The target is a peptidase S24/S26A/S26B/S26C domain-containing protein from Flavobacteriaceae.

Target sequence: MDEIIHYKKKNKLSWNTLAECLPISGDSLRIAFKRNSVDQYYINTIKTHFEISNKIEQKKSSNTKEDNFKGIPSYTTDISNHIKTSFSDVLEIPEFYVNYKPFNDCTAYVNIYGDNMLPKYGNGDRLAIKQIFNLDVLIWGETYLVVTNGNANNLRTFKDVHPHKEFDKIILRATNPNYAGDIIINKTDILSMFIIKGKISHNFI

Starting nanobody, numbered sequentially along the chain: EVQLVESGGGLVQTGDSLRLSCAASGSEFSVTIGAWFRQAPGKQRELVARVNFLMDIEYADFAKVRFTISRDTAKQTVYLQMSSLRPEDTAVYYCAVQARADIYWGQGTQVTVSS

In silico complex, binder last:
Amino acid sequence: MDEIIHYKKKNKLSWNTLAECLPISGDSLRIAFKRNSVDQYYINTIKTHFEISNKIEQKKSSNTKEDNFKGIPSYTTDISNHIKTSFSDVLEIPEFYVNYKPFNDCTAYVNIYGDNMLPKYGNGDRLAIKQIFNLDVLIWGETYLVVTNGNANNLRTFKDVHPHKEFDKIILRATNPNYAGDIIINKTDILSMFIIKGKISHNFI
Amino acid sequence: EVQLVESGGGLVQTGDSLRLSCAASGSEFSVTIGAWFRQAPGKQRELVARVNFLMDIEYADFAKVRFTISRDTAKQTVYLQMSSLRPEDTAVYYCAVQARADIYWGQGTQVTVSS
Repeated sequence: MDEIIHYKKKNKLSWNTLAECLPISGDSLRIAFKRNSVDQYYINTIKTHFEISNKIEQKKSSNTKEDNFKGIPSYTTDISNHIKTSFSDVLEIPEFYVNYKPFNDCTAYVNIYGDNMLPKYGNGDRLAIKQIFNLDVLIWGETYLVVTNGNANNLRTFKDVHPHKEFDKIILRATNPNYAGDIIINKTDILSMFIIKGKISHNFI
Repeated sequence: EVQLVESGGGLVQTGDSLRLSCAASGSEFSVTIGAWFRQAPGKQRELVARVNFLMDIEYADFAKVRFTISRDTAKQTVYLQMSSLRPEDTAVYYCAVQARADIYWGQGTQVTVSS
């Protein structure tokens, strides 16, 4: 739609001229553009007739104002066995997007696997995660995705976070009591941390 | 509404180092993926390196030894440390970031390596 307005302005075309390829008047086309209600078929017809590129209004900049929100990306990568696969021409391609307004401040959706976080989270749950930045203000007992450097064994794991007697450390604990062995890590070894805002769970079928 | 501010390019000599920075601002959403691309005159734009929100990194073959991508998640900034620069590294370097569902590109910063 913006490409057509840019083309019209650049080439000093009237609305009547743009509407030559359409079954509506130039005035009707003008009103529809003003109201942002132009039929997509008409848009495509104009672009085809005048050979208008979708790139006309974007000169060099990639700072494009968002005009169509798809939702928050969901990735299929297994965090516990993460092996990065290459993407040929773009950054990382998500499996799908989730547009659920209460979680649209989240960073991503990711899967959790295994039973070590039962009963909070089960195998195959899709978790909405939001990055946190202040590690001095953690919600104790809550589940976080924790990403560490090599000093803490390159962890990428969901754990409940508990306070340690040393302020610069935290305790990572599985929710499932059948899993023993707290993990104690230094806060300085944490590369990023994410709180879970919600989940999508599968019923067994 | 993510805005990208690239810096650190310039004219340098063979063997020098440069550090490129790309700061993302104007959004409360985290950058999920940061990347650097480059385009030499008459060539196609090519990936240099990318890093995702789990800190997994991919390098182009030419960059694996001499370049290091990193990010500061608190500042929402992506860095490219370039070492042992060569004349063939002369290009416009573009930052790209993904935030939410959208990919944003910087304006580009010129790196010129003289012999």

All structures and binding effects here are computed, not measured, and may be mistaken.

What happens when the starting nanobody, the first reference, receives N52G/A101L?

Prediction: Modelled binding is weaker. In CDR2, Gly52 loses the light contact Asn52 made with target Glu92. In CDR3, Ala101 sat against target Lys70 and Tyr97, whereas Leu101 meets Pro94 in a different binding pose. Leucine may be too bulky for the original spot.

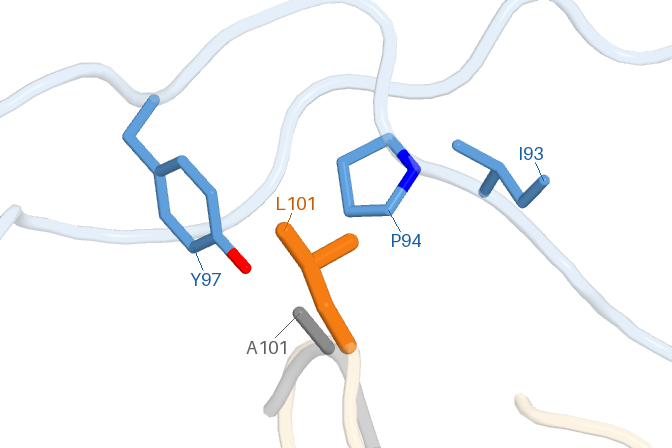
A101L near target Ile93, Pro94 and Tyr97, with the old side chain gray, the new one orange and target residues blue. Dashes in these pictures mark polar contacts in a single prediction; some don't hold up in repeat predictions, and the text doesn't count them.

How does the nanobody respond to F29W/A35R in CDR1?

Prediction: Predicted affinity is essentially unchanged, so the reference stays. Phe29 grazed target Asn104, and Trp29 finds no lasting partner. Arg35 trades alanine's faint contact with target Leu91 for a salt bridge to Glu92. As the pose shifts, however, binder Asp56 loses its salt bridge to target Arg156, perhaps cancelling the gain.

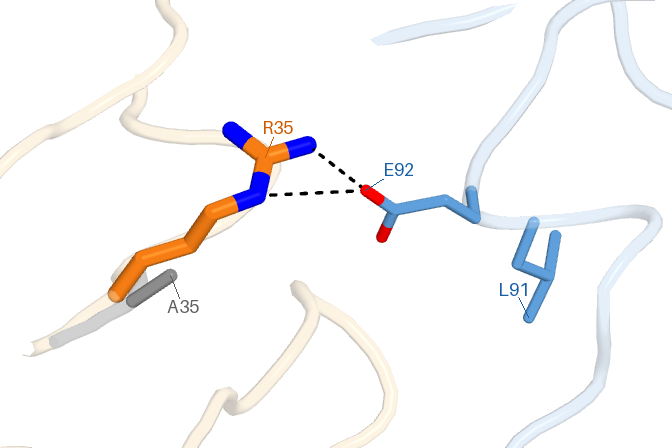
A35R beside target Leu91 and Glu92.

What does S30G/L54R do?

Prediction: Predicted affinity falls sharply, and the variant cannot be placed reliably. Ser30 lay loosely by target Thr107, Gln131 and Phe133. Leu54 rested on target Ile79 and made a backbone hydrogen bond to Arg156. A second positive charge may be unwelcome beside that arginine.

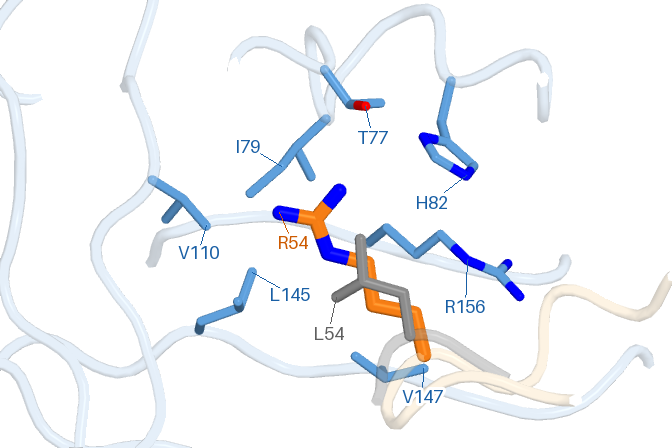
L54R among target Ile79, Val110, Leu145, Val147 and Arg156.

Suppose the next step is F29R/N52Y?

Prediction: Computed binding is much weaker. Phe29 and Asn52 only brushed target Asn104 and Glu92, respectively. With no dependable pose for the variant, these slight contacts do not explain so large a drop.

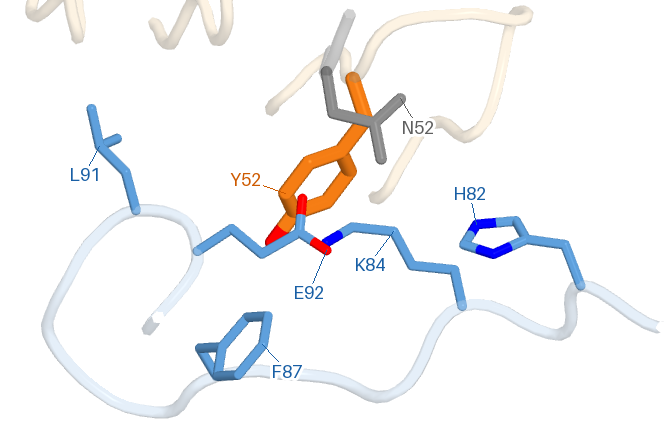
N52Y near target His82, Phe87, Leu91 and Glu92.

What follows from I33N/R100V?

Prediction: The predicted affinity falls. Ile33 in CDR1 lay against target Leu91 and Glu92, while Asn33 just reaches Tyr75 and Glu92. Valine in CDR3 loosens the contact Arg100 had with target Phe69. The shifted pose lets binder Arg50 hydrogen-bond to the backbone of target Pro23 and Ile24, which apparently does not repay the lost packing.

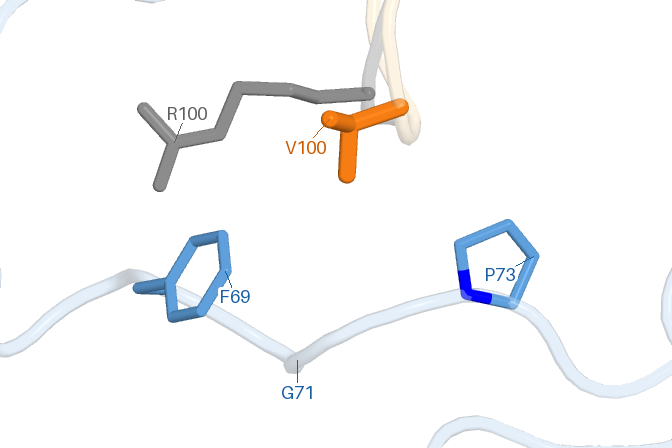
R100V beside target Phe69, Gly71 and Pro73.

How does N52L/E58N in CDR2 fare?

Prediction: Binding is predicted to be weaker, and the variant's position is uncertain. Asn52 and Glu58 had only glancing contacts, with target Glu92 and Phe87 respectively. Every replacement of Asn52 has accompanied a decline, hinting that a small polar side chain suits this spot.

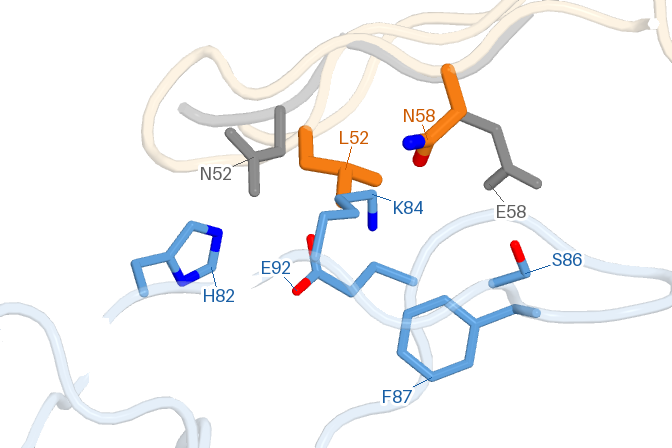
N52L/E58N near target His82, Lys84, Phe87 and Glu92.

What is the effect of M55G/R100G?

Prediction: Modelled affinity falls. Met55 in CDR2 covered target Val147 and Leu191, which glycine leaves bare. Gly100 gives up target Phe69 and only skims Tyr97 as the pose moves. Both substitutions remove packing surface and add flexibility, so either could be responsible.

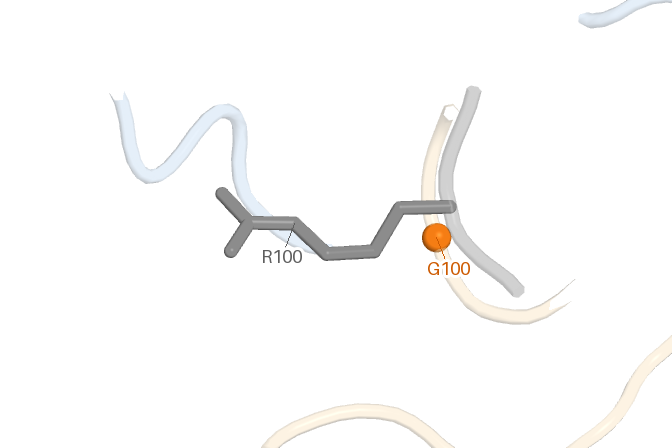
R100G, with no target residue near enough to be drawn.

What about F29D/A101P?

Prediction: This pair makes predicted binding far weaker, with no trustworthy pose. Phe29 was at the fringe, by target Asn104, and Ala101 fitted against target Lys70 and Tyr97. Proline might distort CDR3, and aspartate brings a charge where there was a nonpolar ring.

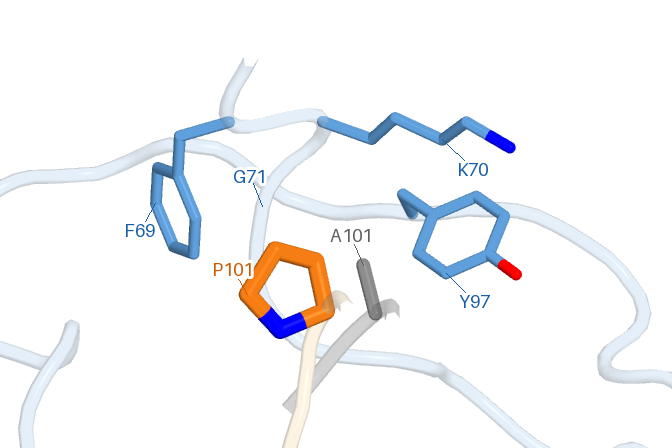
A101P near target Phe69, Lys70, Gly71 and Tyr97.

Where does F53V/I103W lead?

Prediction: Computed affinity falls steeply, and the complex has no clear arrangement. Phe53 in CDR2 nestled among target Tyr75, Ala108, Val110 and Phe194, a hydrophobic pocket that valine probably cannot fill. Ile103 in CDR3 lightly met target Val90 and Leu91, where tryptophan may be too large.

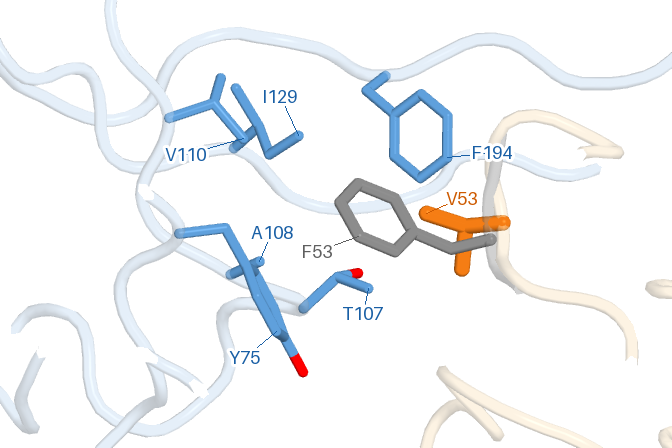
F53V among target Tyr75, Ala108, Val110, Ile129 and Phe194.

What changes with R50K/D102F?

Prediction: The result is weaker predicted binding. Arg50 in CDR2 leaned on target Phe87 and hydrogen-bonded to the Leu91 backbone. Lys50 keeps the charge but lacks arginine's flat guanidinium group, and only grazes that loop. Binder residue 102 has no stable contact before or after. In the shifted pose, binder Phe53 gains target Ile129 and a backbone hydrogen bond to Ser192, evidently too little to compensate.

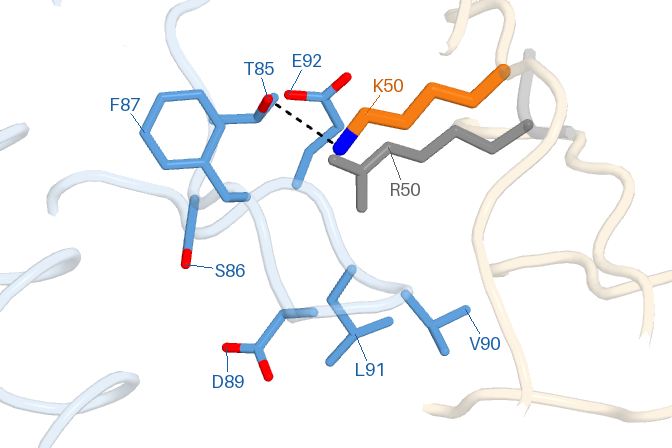
R50K along target Thr85, Phe87, Val90, Leu91 and Glu92.

How does the design take I33T/M55F?

Prediction: Predicted affinity rises, and this variant becomes the reference. Thr33 keeps isoleucine's contact with target Leu91 but no longer rests on Glu92. Phe55 covers target Val147 and Leu191 as methionine did, and its rigid ring may fit that nonpolar patch better.

The pose adjusts: binder Asn52 settles against target Glu92, and Phe53 gains target Ile129 and a backbone hydrogen bond to Ser192. The links from binder Asp56 to target Arg156 and from binder Thr73 to target Gln131 are lost. Neither substitution can be credited alone.

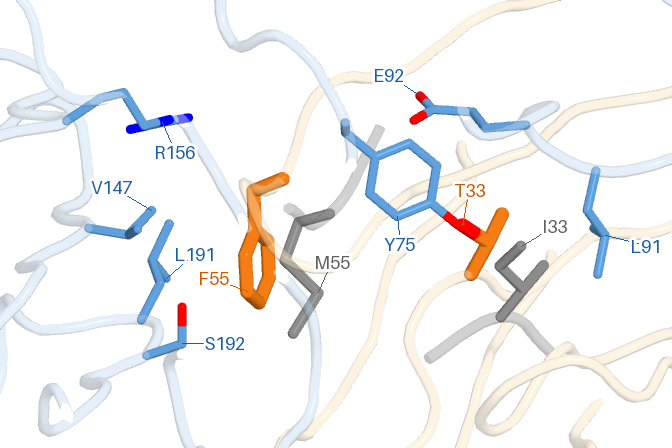
I33T/M55F with target Leu91, Glu92, Val147 and Leu191.

From this reference, what does F29S/F55G do?

Prediction: Modelled binding is far weaker. Phe29 had come to rest on target Asp105 and Phe55 on Val147 and Leu191, and neither replacement holds a contact. The pose slips, taking binder Thr32 off target Thr107 and binder Phe53 off target Tyr75 and Val110. The lost rings may have helped seat their neighbours.

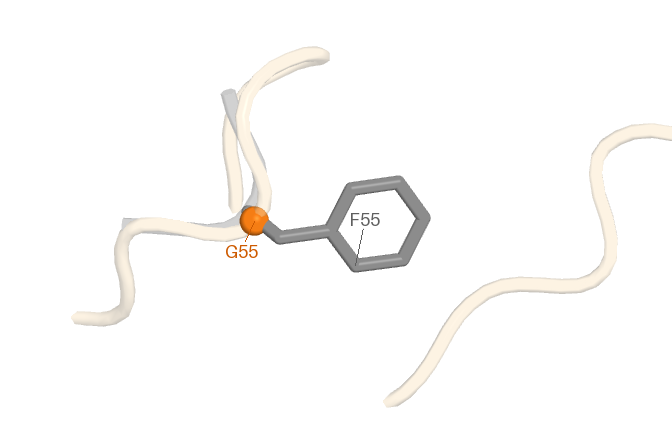
F55G, with no target residue within drawing distance.

And if the step is L54Y/A101I?

Prediction: Predicted affinity falls a long way, and no pose is convincing. Leu54 made its backbone hydrogen bond to target Arg156, and Ala101 adjoined target Lys70 and Tyr97. Both replacements are bigger, and crowding would fit the earlier results at these positions.

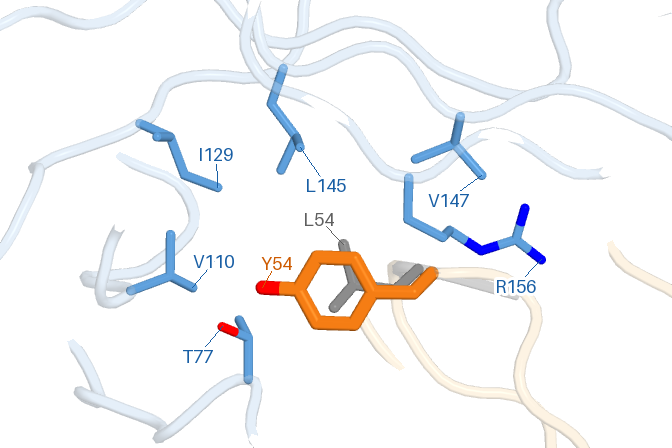
L54Y among target Val110, Ile129, Leu145, Val147 and Arg156.

What comes of T32L/I103V?

Prediction: Computed binding is stronger, and both substitutions enter the reference. With a shift in pose, CDR1 residue 32 moves from target Thr107 to Tyr75, whose ring is a plausible partner for leucine. Ile103 lay on target Leu91, while the shorter Val103 meets Asp89, Val90 and Leu91, perhaps by letting that loop come closer.

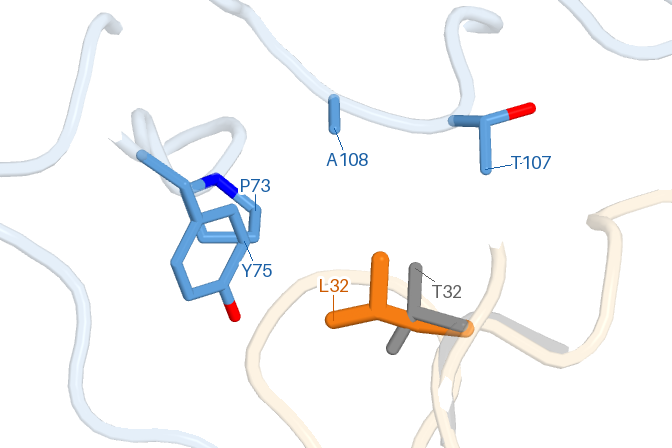
T32L near target Pro73, Tyr75, Thr107 and Ala108.

How does F29L/Q98E compare?

Prediction: Affinity falls in the prediction, so the reference stands. Leu29 leaves target Asp105 and skims Gln131 and Phe133. Gln98 in CDR3 lay on target Leu91 and hydrogen-bonded to the backbone of Leu91 and Glu92, while Glu98 bonds to Tyr42 instead. Glutamate lacks the amide hydrogen-bond donor and may be repelled by target Glu92. The shifted pose adds contacts elsewhere but pulls binder Thr33 and Phe37 off target Leu91.

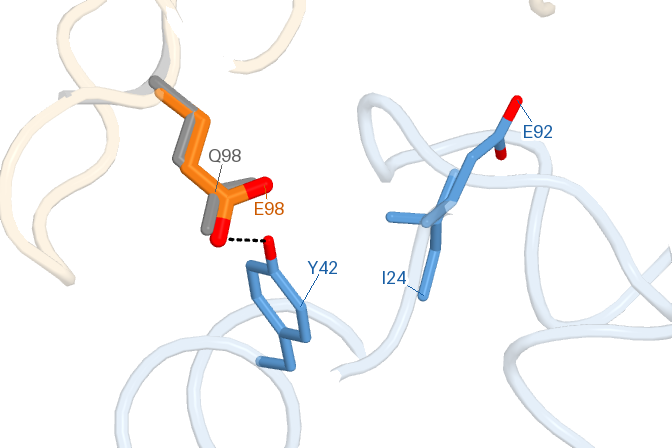
Q98E with target Ile24, Tyr42 and Glu92.

What happens with D56E/E58K in CDR2?

Prediction: Predicted binding is stronger, making this the new reference. Asp56 hardly reached target Arg156. The longer Glu56 lies against target His82 and hydrogen-bonds to it and to the Ile83 backbone, despite the like charge of target Glu92 nearby. Lys58 drops a faint contact with target Ile83 and has no fixed partner.

Binder Phe53 gains target Ile83 but loses its hydrogen bond to Ser192, while binder Thr33 loses a hydrogen bond to target Glu92 and Phe37 leaves target Leu91. The new bonds at Glu56 may explain the gain, although the charge reversal at 58 could contribute.

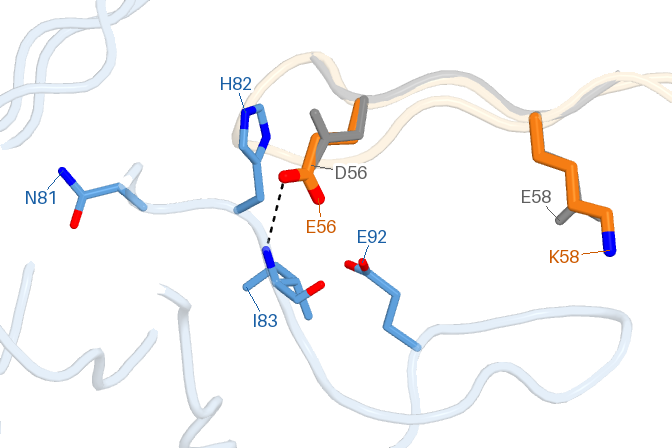
D56E/E58K near target Asn81, His82, Ile83 and Glu92.

The best design overall carries T32L/I33T/M55F/D56E/E58K/I103V. Its predicted binding is far stronger than that of the starting nanobody, and its interface is modelled with confidence.

Final sequence: EVQLVESGGGLVQTGDSLRLSCAASGSEFSVLTGAWFRQAPGKQRELVARVNFLFEIKYADFAKVRFTISRDTAKQTVYLQMSSLRPEDTAVYYCAVQARADVYWGQGTQVTVSS

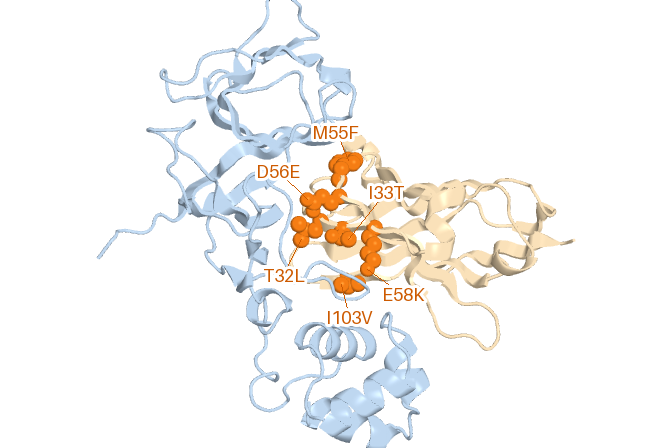
The final complex, with the target pale blue, the binder pale orange and side chains that differ from the start as orange spheres.

Because substitutions came in pairs, preferences at single positions remain inferences. The predictions favor a hydrophobic centre in CDR2: Phe53 in the pocket of target Tyr75, Ile83, Ala108, Val110 and Phe194, Leu54 against target Ile83 with its backbone bonded to Arg156, and Phe55 on target Leu191. Around it, they favor polar side chains that can hydrogen-bond, with Asn52 facing target Glu92 and Glu56 reaching target His82 and Ile83.

The target's Val90 and Leu91 suit the modest side chains of binder Thr33 and Val103, together with a neutral Gln98. In CDR1, the predictions favor an aromatic residue at 29, by target Asp105, and leucine at 32, which ends up on target Pro73 and Thr107. In CDR3, they favor a long Arg100 against target Phe69 and a small Ala101 against target Lys70 and Tyr97.

On the binder, they argue against shrinking 53, 55 or 100, enlarging 54 or 101, putting tryptophan at 103 or a negative charge at 98, and replacing Arg50 or Asn52.